A phenylalanine on a loop, with an arginine beside it and a lysine close by, marks the binding site on mouse prostate and testis expressed protein 3. The binder facing it was an antibody Fv. All structures and binding outcomes here were computed, not measured.

Target sequence: LKCVTCHLRTQSDHCRRGFGVCLAQKHEICMSLRIYFSGSLQLSYMVCQRFCKNLTYIFNNRTYTHKCCNSDFCNFRL

Starting Fv: VH: QVQLVQSGAEVKKPGASVKVSCKASGYTFTDSEMHWVRQAPGQGLEWMGYIDTDDGDTKYNEKFRGKATMTSDTSASTAYMELSSLRSDDTAVYYCARIPFDEYGELYWGQGTTVTVSS VL: DIVMTQSPSTLSASVGDRVTITCKASQDIIINLAWYQQKPGKAPKLLISDAIRLQSGVPSRFSGSGSGTEFTLTISSLQPDDFATYFCQQKYSSSLTFGQGTKLEIK

The two are predicted to dock like this:
Amino acid sequence: LKCVTCHLRTQSDHCRRGFGVCLAQKHEICMSLRIYFSGSLQLSYMVCQRFCKNLTYIFNNRTYTHKCCNSDFCNFRL
Amino acid sequence: QVQLVQSGAEVKKPGASVKVSCKASGYTFTDSEMHWVRQAPGQGLEWMGYIDTDDGDTKYNEKFRGKATMTSDTSASTAYMELSSLRSDDTAVYYCARIPFDEYGELYWGQGTTVTVSS
Amino acid sequence: DIVMTQSPSTLSASVGDRVTITCKASQDIIINLAWYQQKPGKAPKLLISDAIRLQSGVPSRFSGSGSGTEFTLTISSLQPDDFATYFCQQKYSSSLTFGQGTKLEIK
């Protein structure tokens, strides 16, 4: 399983740090974390994530959405 | 409820061995890793390694390779950690702690087992 | 190994104070950080997951922040029950590491 990596993406269309590909290791799948403020995407992260689970929660008026998927590069479009 | 119950305190002499057990309940034992962490008196937490309770794979902190042996018994929902050739500096509290396969790598701890090594 | 460095090692504060504990990672761990509370003679208790996600049953005066290499744990109004040692733990690698701990002493 191949996943996109991005250690920091802001409101722009491009990854600012850590753009690349990772090979999922044991118990890893692709993950995308998106952080919204007032419905607007502020930050996102993409990684091979150990023990991933879909989560949505609110903290300090921001919405955090974790999405897990298990096909090649699936986390790029989450 | 999820519980990790460890075996009782042990007092050992140098050169002996000890086997600490960690009995799990309230979750599917094979859906997790079982980690072992030591805390020497007045010290911080030191990761020793884990056993994958699904397939029995282990990973050790190199400091503890050959010193610690981690095993599990899925029929008893119990993990074990054995320390060999005990020395006085092995005196510590030993914790088991689980990581569920869907909890992002956070540790959920047993109560600890005090092992005292003295001549 | 990923080295986790906590500061301060000991913190003295009064009930009602706002306190902040810092944890620094030797490499970018994104948000793969957990915070634990440990009271004397007890096992550590998970407070915060993924840098900011408060665990169920943990009082709302606890909060986490940070990403990348710098993280903070904040107690907004210190209570007597908050006397404990606090540890950060990185979960980016399967080889886990802990900060050295911060002992919070309440006057």

The prefixes H: and L: mark the antibody's heavy and light chains, and residues without a prefix belong to the target. Numbering runs sequentially along each chain rather than following an antibody scheme.

In the starting model, that phenylalanine, F51, lay against H:E33, H:I99 and H:F101. H:E33 also paired with R50, while H:D52, H:D55 and H:D57 gathered around K26. The light chain covered the target's strands, with CDR-L1 at L33, Y45, V47 and Q49, and CDR-L2 at L55, Y57, F59 and Y64. Each variant was built on the running best, initially this design.

## Variant 1: H:D52Y

H:D52Y was predicted to be highly detrimental to binding, and the starting design stayed. The CDR-H2 aspartate had formed a salt bridge with K26 and a hydrogen bond to H27. The tyrosine variant could not be placed reliably on the target, perhaps because a bulky, neutral ring suited this charged spot poorly.

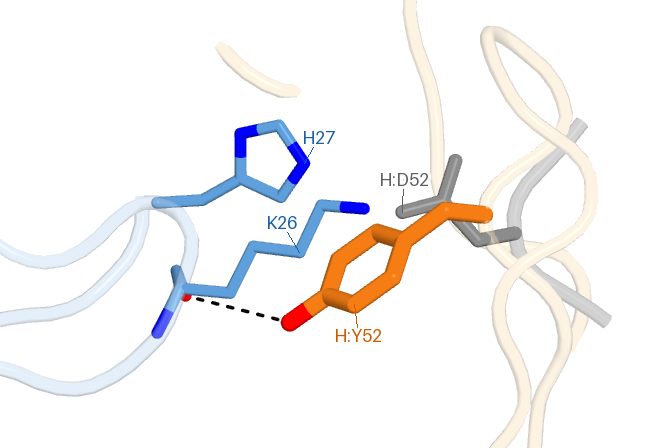
H:D52Y beside K26 and H27, with the old side chain in gray, the new one in orange and target residues in blue. These views use one predicted model apiece and draw its polar contacts as dashes; a bond that most other predictions lack is treated as absent in the text.

## Variant 2: H:D102S and L:S94A

In the H:D102S and L:S94A variant, the modelled interaction was preserved, and neither substitution was kept. Serine in CDR-H3 only grazed F51, C52 and K53, as aspartate had, and alanine in CDR-L3 still rested on R50. Hydrogen bonds shifted elsewhere, but neither original side chain seemed essential.

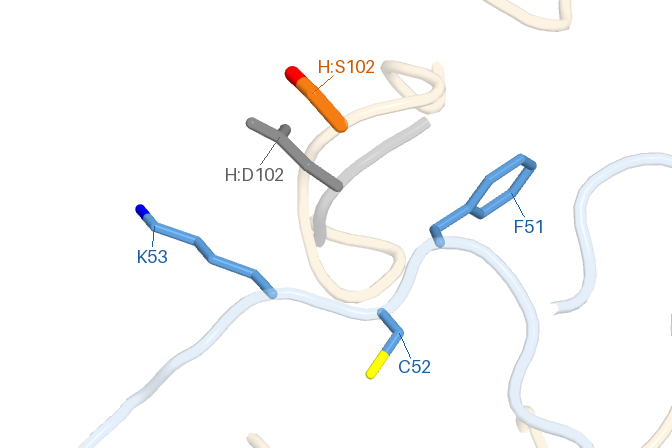
H:D102S beside F51, C52 and K53.

## Variant 3: H:E33S and H:Y104H

For H:E33S with H:Y104H, predicted binding worsened, so the pair was dropped. Serine in CDR-H1 gave up the salt bridge to R50 and most of the contact with F51. Histidine in CDR-H3 kept the backbone hydrogen bonds but lost tyrosine's packing on Q49 and C52 and its hydrogen bond to H66. Either shortened side chain could have been responsible.

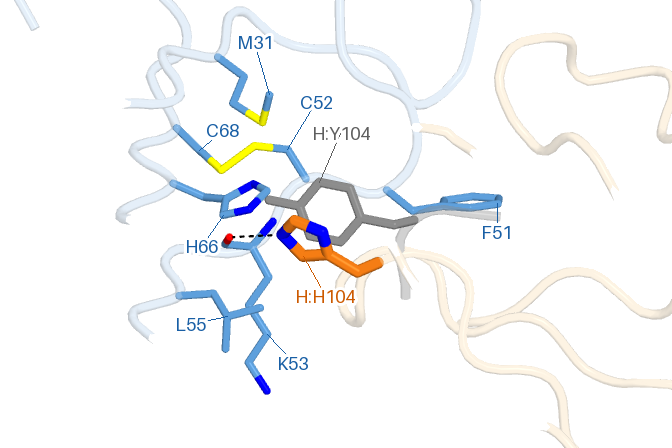
H:Y104H among target residues including F51, C52, K53 and H66.

## Variant 4: H:D102F

H:D102F made the binder far less sticky in the prediction and was discarded. Aspartate had only skimmed F51, C52 and K53, yet phenylalanine yielded no trustworthy complex. Such light contacts did not explain the result, though a large ring may have disturbed the shape of CDR-H3.

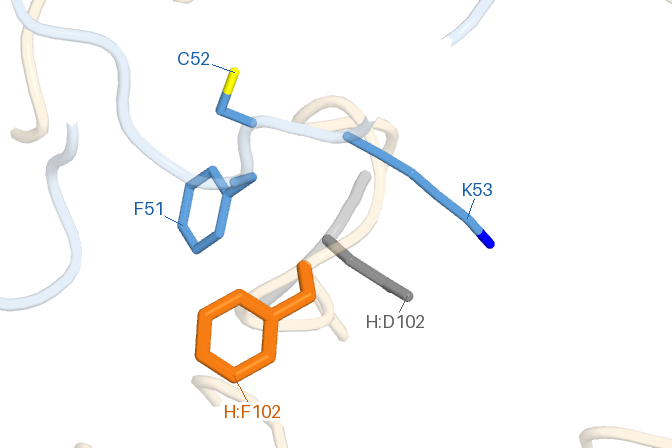
H:D102F beside F51, C52 and K53.

## Variant 5: L:N32Q and L:R53W

With L:N32Q and L:R53W applied, expected binding fell sharply, and the running best stood. L:N32 in CDR-L1 had hydrogen-bonded to Q49, and L:R53 in CDR-L2 had lain against L55 and Y57. No dependable pose emerged. Both replacements were bulkier, so crowding at either site was plausible.

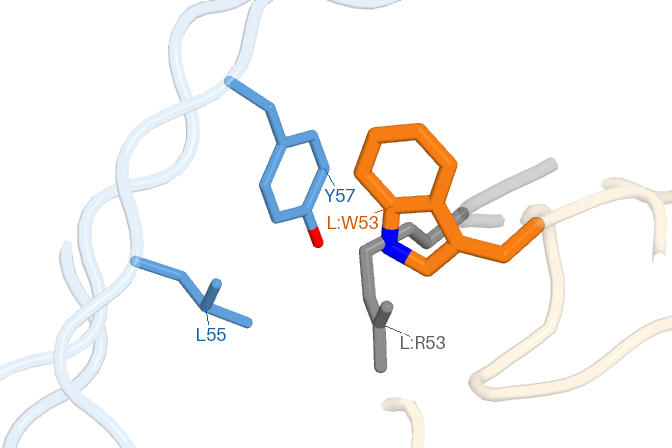
L:R53W beside L55 and Y57.

## Variant 6: H:F101K and L:I52V

H:F101K and L:I52V stabilized the modelled complex, and this variant became the running best. Lysine in CDR-H3 packed against H27 and F51 as phenylalanine had, a job its long hydrocarbon stem can do. Valine in CDR-L2 kept F59 and Y64 but let go of Y57.

Nearby, L:R53 and L:L54 settled onto F59, while CDR-H3 lost backbone hydrogen bonds to F51. The smaller valine may have let its neighbors approach, but the gain belonged to the pair.

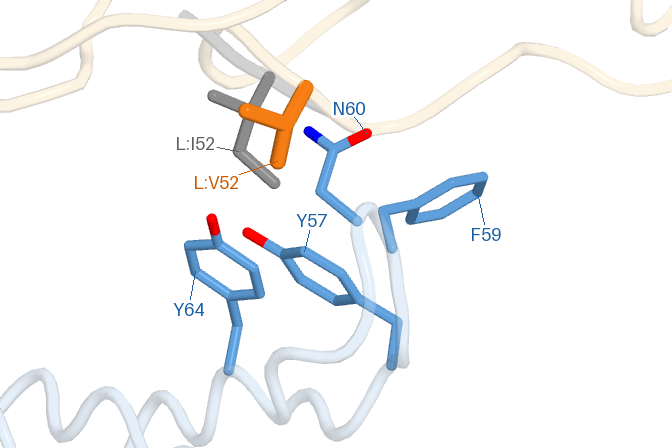
L:I52V beside Y57, F59, N60 and Y64.

## Variant 7: H:G105V and L:R53S

H:G105V with L:R53S was predicted to be very harmful to binding and was set aside. The CDR-H3 glycine had brushed F51, and the arginine had covered Y57 and F59. The variant's pose was too uncertain to interpret. Valine may have strained a loop that needed glycine's flexibility, or serine may have been too short to cover the rings.

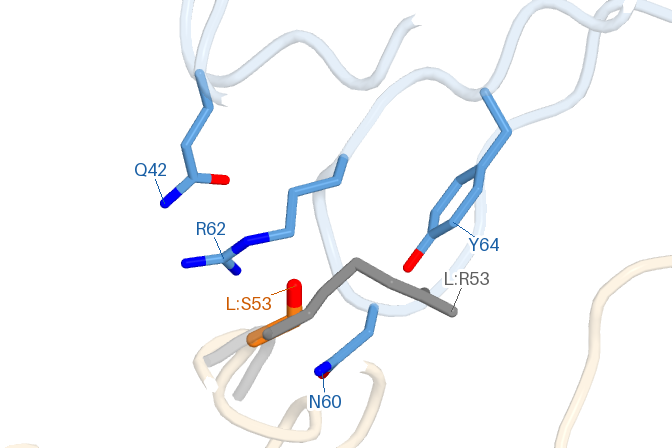
L:R53S with Q42, N60, R62 and Y64, the previous binder overlaid on the new pose.

## Variant 8: L:D50T and L:V52I

In the L:D50T and L:V52I variant, the computed interaction weakened, and both were left behind. Locally, CDR-L2 gained contacts: threonine hydrogen-bonded to Y57, which aspartate had hardly reached, and isoleucine added Y57 to its packing on F59 and Y64. Across the interface, however, H:K101 came away from H27 and F51, which may have outweighed the gains.

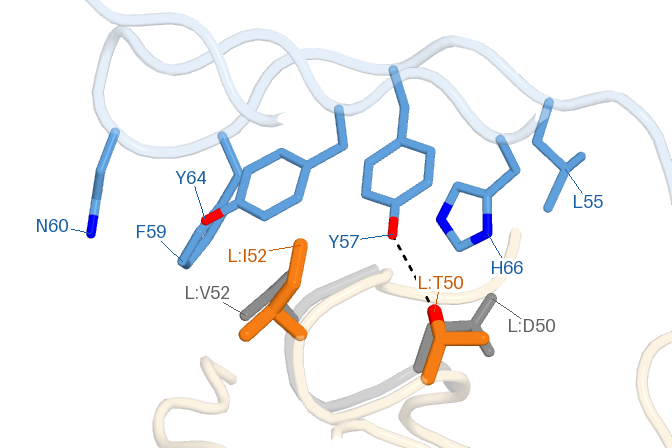
L:V52I and L:D50T near L55, Y57, F59, Y64 and H66.

## Variant 9: H:D102S and H:Y104R

For H:D102S with H:Y104R, predicted binding improved, and both were carried forward. In the preceding running best, H:Y104 had packed on K53 and L55. Arginine kept those contacts, added H66 and hydrogen-bonded to the backbone of R50 and F51. Serine, like aspartate, scarcely met K53.

Arginine's reach and hydrogen-bond donors suit backbone carbonyls, which offered a plausible explanation, although neither substitution was tested alone.

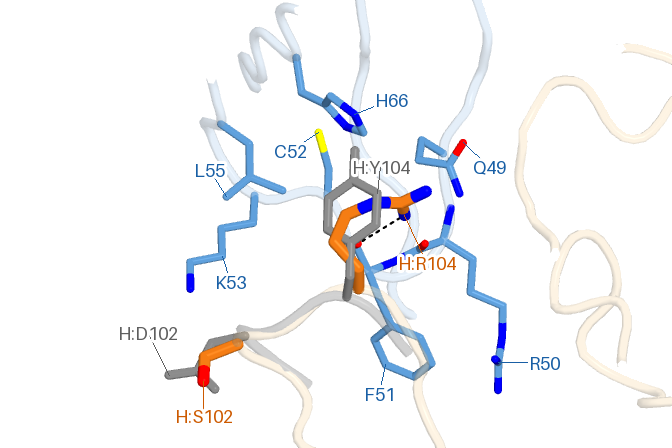
H:Y104R and H:D102S near R50, F51, K53, L55 and H66.

## Variant 10: H:D55W

H:D55W left the binder with much less predicted grip and was not kept. It removed a CDR-H2 salt bridge to K26, and the variant found no convincing placement. As at H:D52, trading an acid for a large ring probably spoiled both charge pairing and fit.

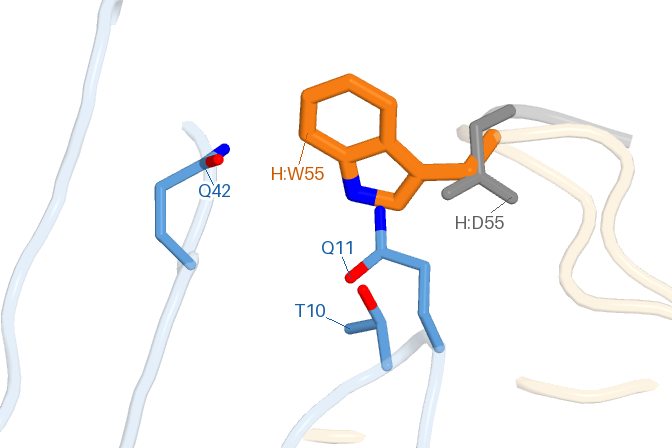
H:D55W with T10, Q11 and Q42, the previous binder overlaid on the new pose.

## Variant 11: L:V52H

With L:V52H applied, expected binding was greatly reduced, so valine stayed. Histidine still met F59 and Y64 but lost Y57, which valine had regained in the running best. Farther off, the salt bridge from H:D52 to K26 disappeared. A larger, polar ring may have sat badly on this aromatic patch and shifted the binder.

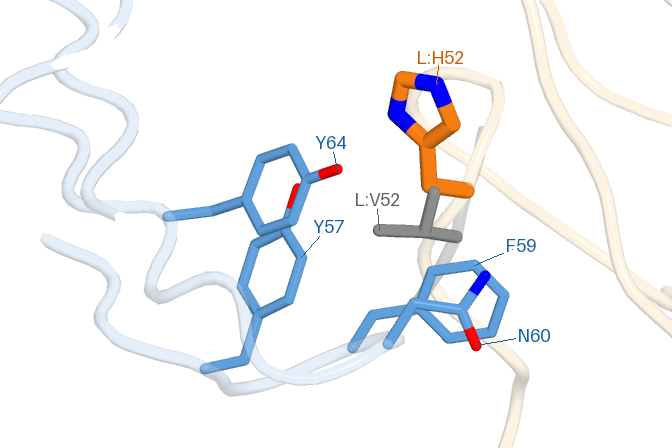
L:V52H beside Y57, F59, N60 and Y64.

## Variant 12: L:R53F and L:Y92S

L:R53F and L:Y92S left the modelled complex about as stable as before and were not adopted. Phenylalanine covered Y57 and F59 as arginine had and added L55, suggesting that packing mattered more than charge there. In CDR-L3, serine exchanged tyrosine's faint contact with H7 for a faint one with R50.

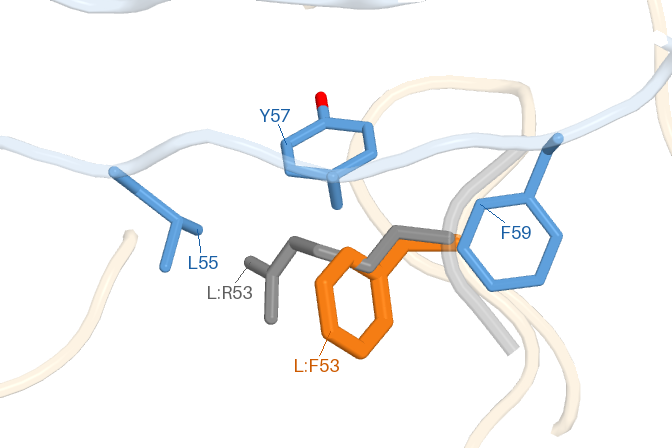
L:R53F beside L55, Y57 and F59.

## Variant 13: H:K101Y

H:K101Y was predicted to be detrimental relative to the running best, so lysine remained. Both side chains packed on H27 and F51, so the direct contacts did not explain the difference. H:D52 lost its packing on K26 and H:R104 its packing on H66, hinting that a rigid ring was harder to accommodate than a flexible chain.

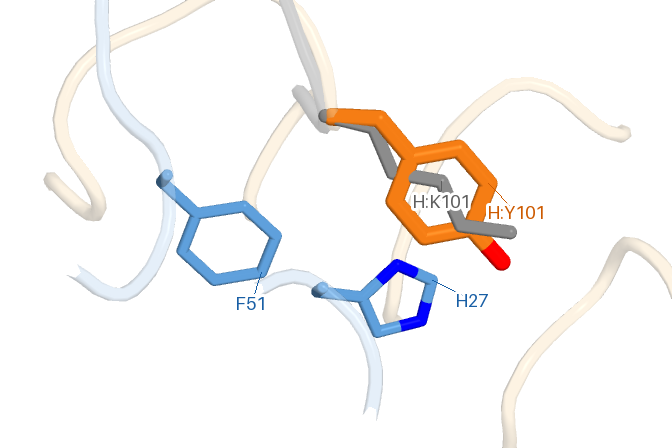
H:K101Y beside H27 and F51.

## Variant 14: L:V52M and L:R53L

In the L:V52M and L:R53L variant, the computed interaction was much weaker, and the pair was dropped. Methionine retained valine's contacts with Y57, F59 and Y64, while leucine held Y57 but lost F59. H:R104 also lost its hydrogen bonds to the target backbone and sat near the like charge of K53. A changed fit at CDR-L2 may thus have unsettled the heavy chain.

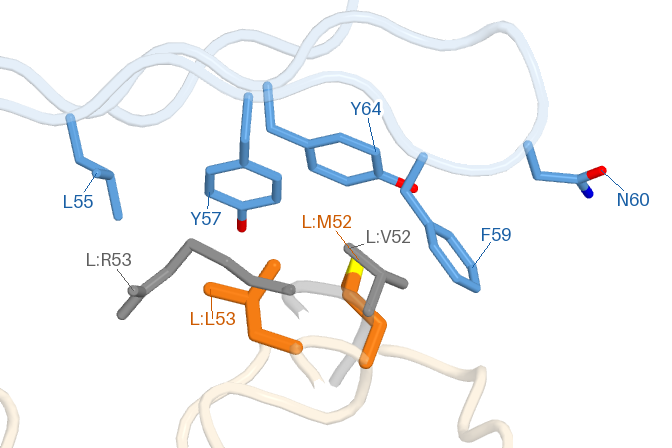
L:V52M and L:R53L near L55, Y57, F59 and Y64.

## Variant 15: H:D57W and L:S94D

For H:D57W with L:S94D, predicted binding held, and the running best was unchanged. Tryptophan replaced a CDR-H2 salt bridge to K26 with packing on the same lysine. The new CDR-L3 aspartate lay against R50 as serine had, without forming a salt bridge. H:D57 looked more dispensable than its acidic neighbors, though compensation by L:S94D remained possible.

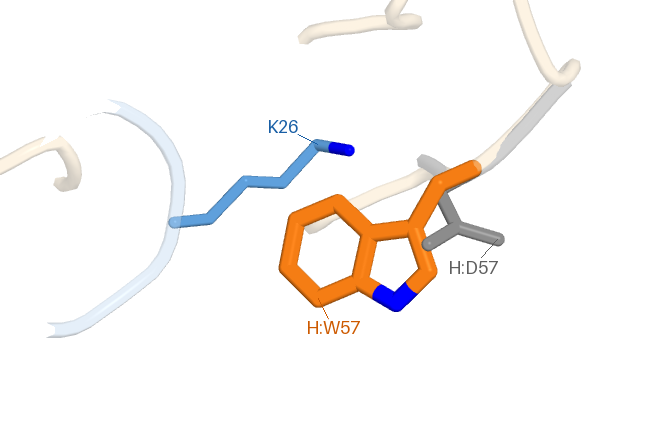
H:D57W beside K26.

## Variant 16: H:K101H and H:R104Y

H:K101H and H:R104Y rendered the modelled binder far less sticky and were discarded. Histidine kept lysine's contacts with H27 and F51. Tyrosine packed broadly on M31, Q49, C52, K53 and H66 and hydrogen-bonded to F51 and H66, but lacked arginine's bond to the R50 backbone. L:N32 also lost its bond to Q49. The extra packing apparently could not offset such losses, though the blame could not be divided.

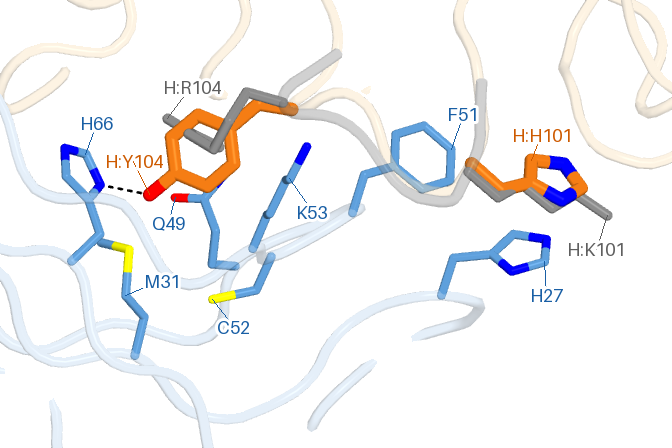
H:R104Y and H:K101H near H27, Q49, F51, K53 and H66.

## Variant 17: L:I30V

With L:I30V applied, expected binding was enhanced, giving a new running best. Isoleucine in CDR-L1 had touched Y45 and V47, whereas valine kept only Y45. Nearby, L:D28 gained packing and a hydrogen bond with H7. Trimming a methyl group may have let the loop settle more comfortably.

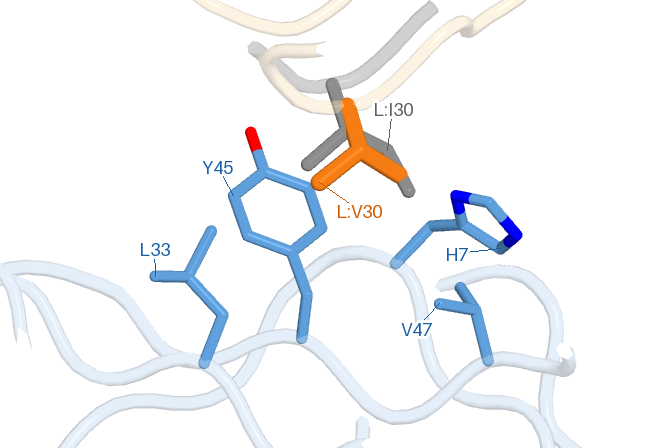
L:I30V beside H7, L33, Y45 and V47.

## Variant 18: L:L54Y and L:Y92Q

L:L54Y and L:Y92Q left the predicted stability of the complex essentially unchanged, and neither was kept. Tyrosine in CDR-L2 rested on F59 as leucine had. Glutamine in CDR-L3 just reached R50, where the old tyrosine had grazed H7 and R50. Both positions seemed to lie at tolerant edges of the interface.

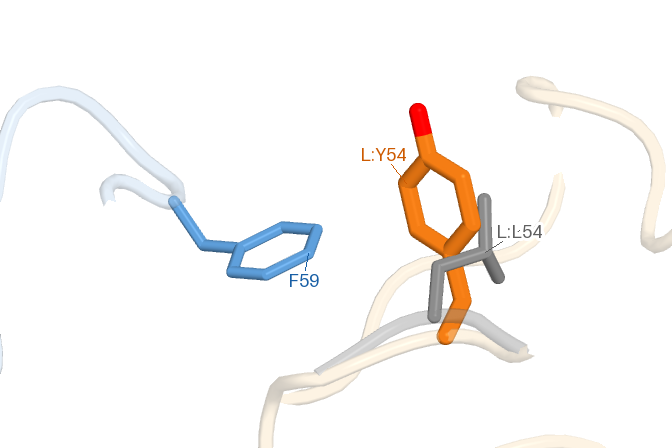
L:L54Y beside F59.

## The resulting design

The overall best was variant 17, carrying H:F101K, H:D102S, H:Y104R, L:I30V and L:I52V. It was predicted to bind far better than the starting design, and its interface was modelled with confidence.

Final Fv: VH: QVQLVQSGAEVKKPGASVKVSCKASGYTFTDSEMHWVRQAPGQGLEWMGYIDTDDGDTKYNEKFRGKATMTSDTSASTAYMELSSLRSDDTAVYYCARIPKSERGELYWGQGTTVTVSS VL: DIVMTQSPSTLSASVGDRVTITCKASQDIVINLAWYQQKPGKAPKLLISDAVRLQSGVPSRFSGSGSGTEFTLTISSLQPDDFATYFCQQKYSSSLTFGQGTKLEIK

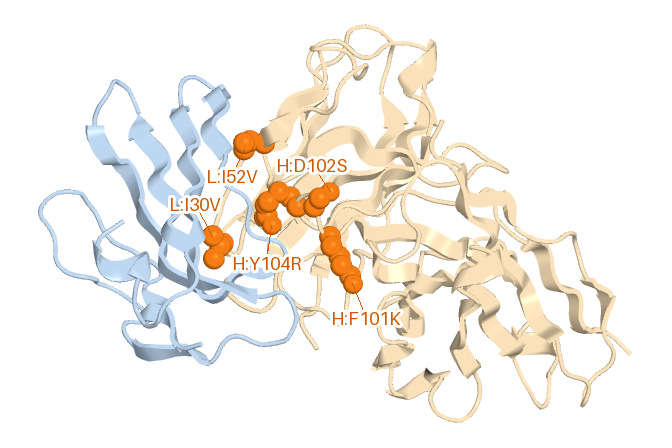
The whole final complex, with the target in pale blue, the binder in pale orange and side chains that differ from the start as orange spheres.

## What this target wants

The predictions favored acidic side chains facing the target's basic residues, above all H:D52 and H:D55 at K26, and probably H:E33 at R50. Around F51, they favored long, flexible side chains: H:K101 against H27 and F51, and H:R104 reaching the target backbone. Lysine beat tyrosine in a direct comparison, while the evidence for arginine came from paired substitutions.

On the target's strands, they favored compact hydrophobic residues, with L:V30 on Y45 and L:V52 on F59 and Y64. Position L:53 appeared to need a side chain spanning Y57 and F59, as arginine and phenylalanine did. H:57, L:54, L:92 and L:94 were more forgiving in the pairs tried.

The clearest things to avoid were large rings at H:52, H:55 and H:102, and histidine at L:52. Other residues larger than valine at L:52 were also suspect, as were L:N32Q and H:G105V, though each was tried only alongside another substitution. Overall, the predictions favored side chains that let both antibody chains sit well together over those that simply added local contacts.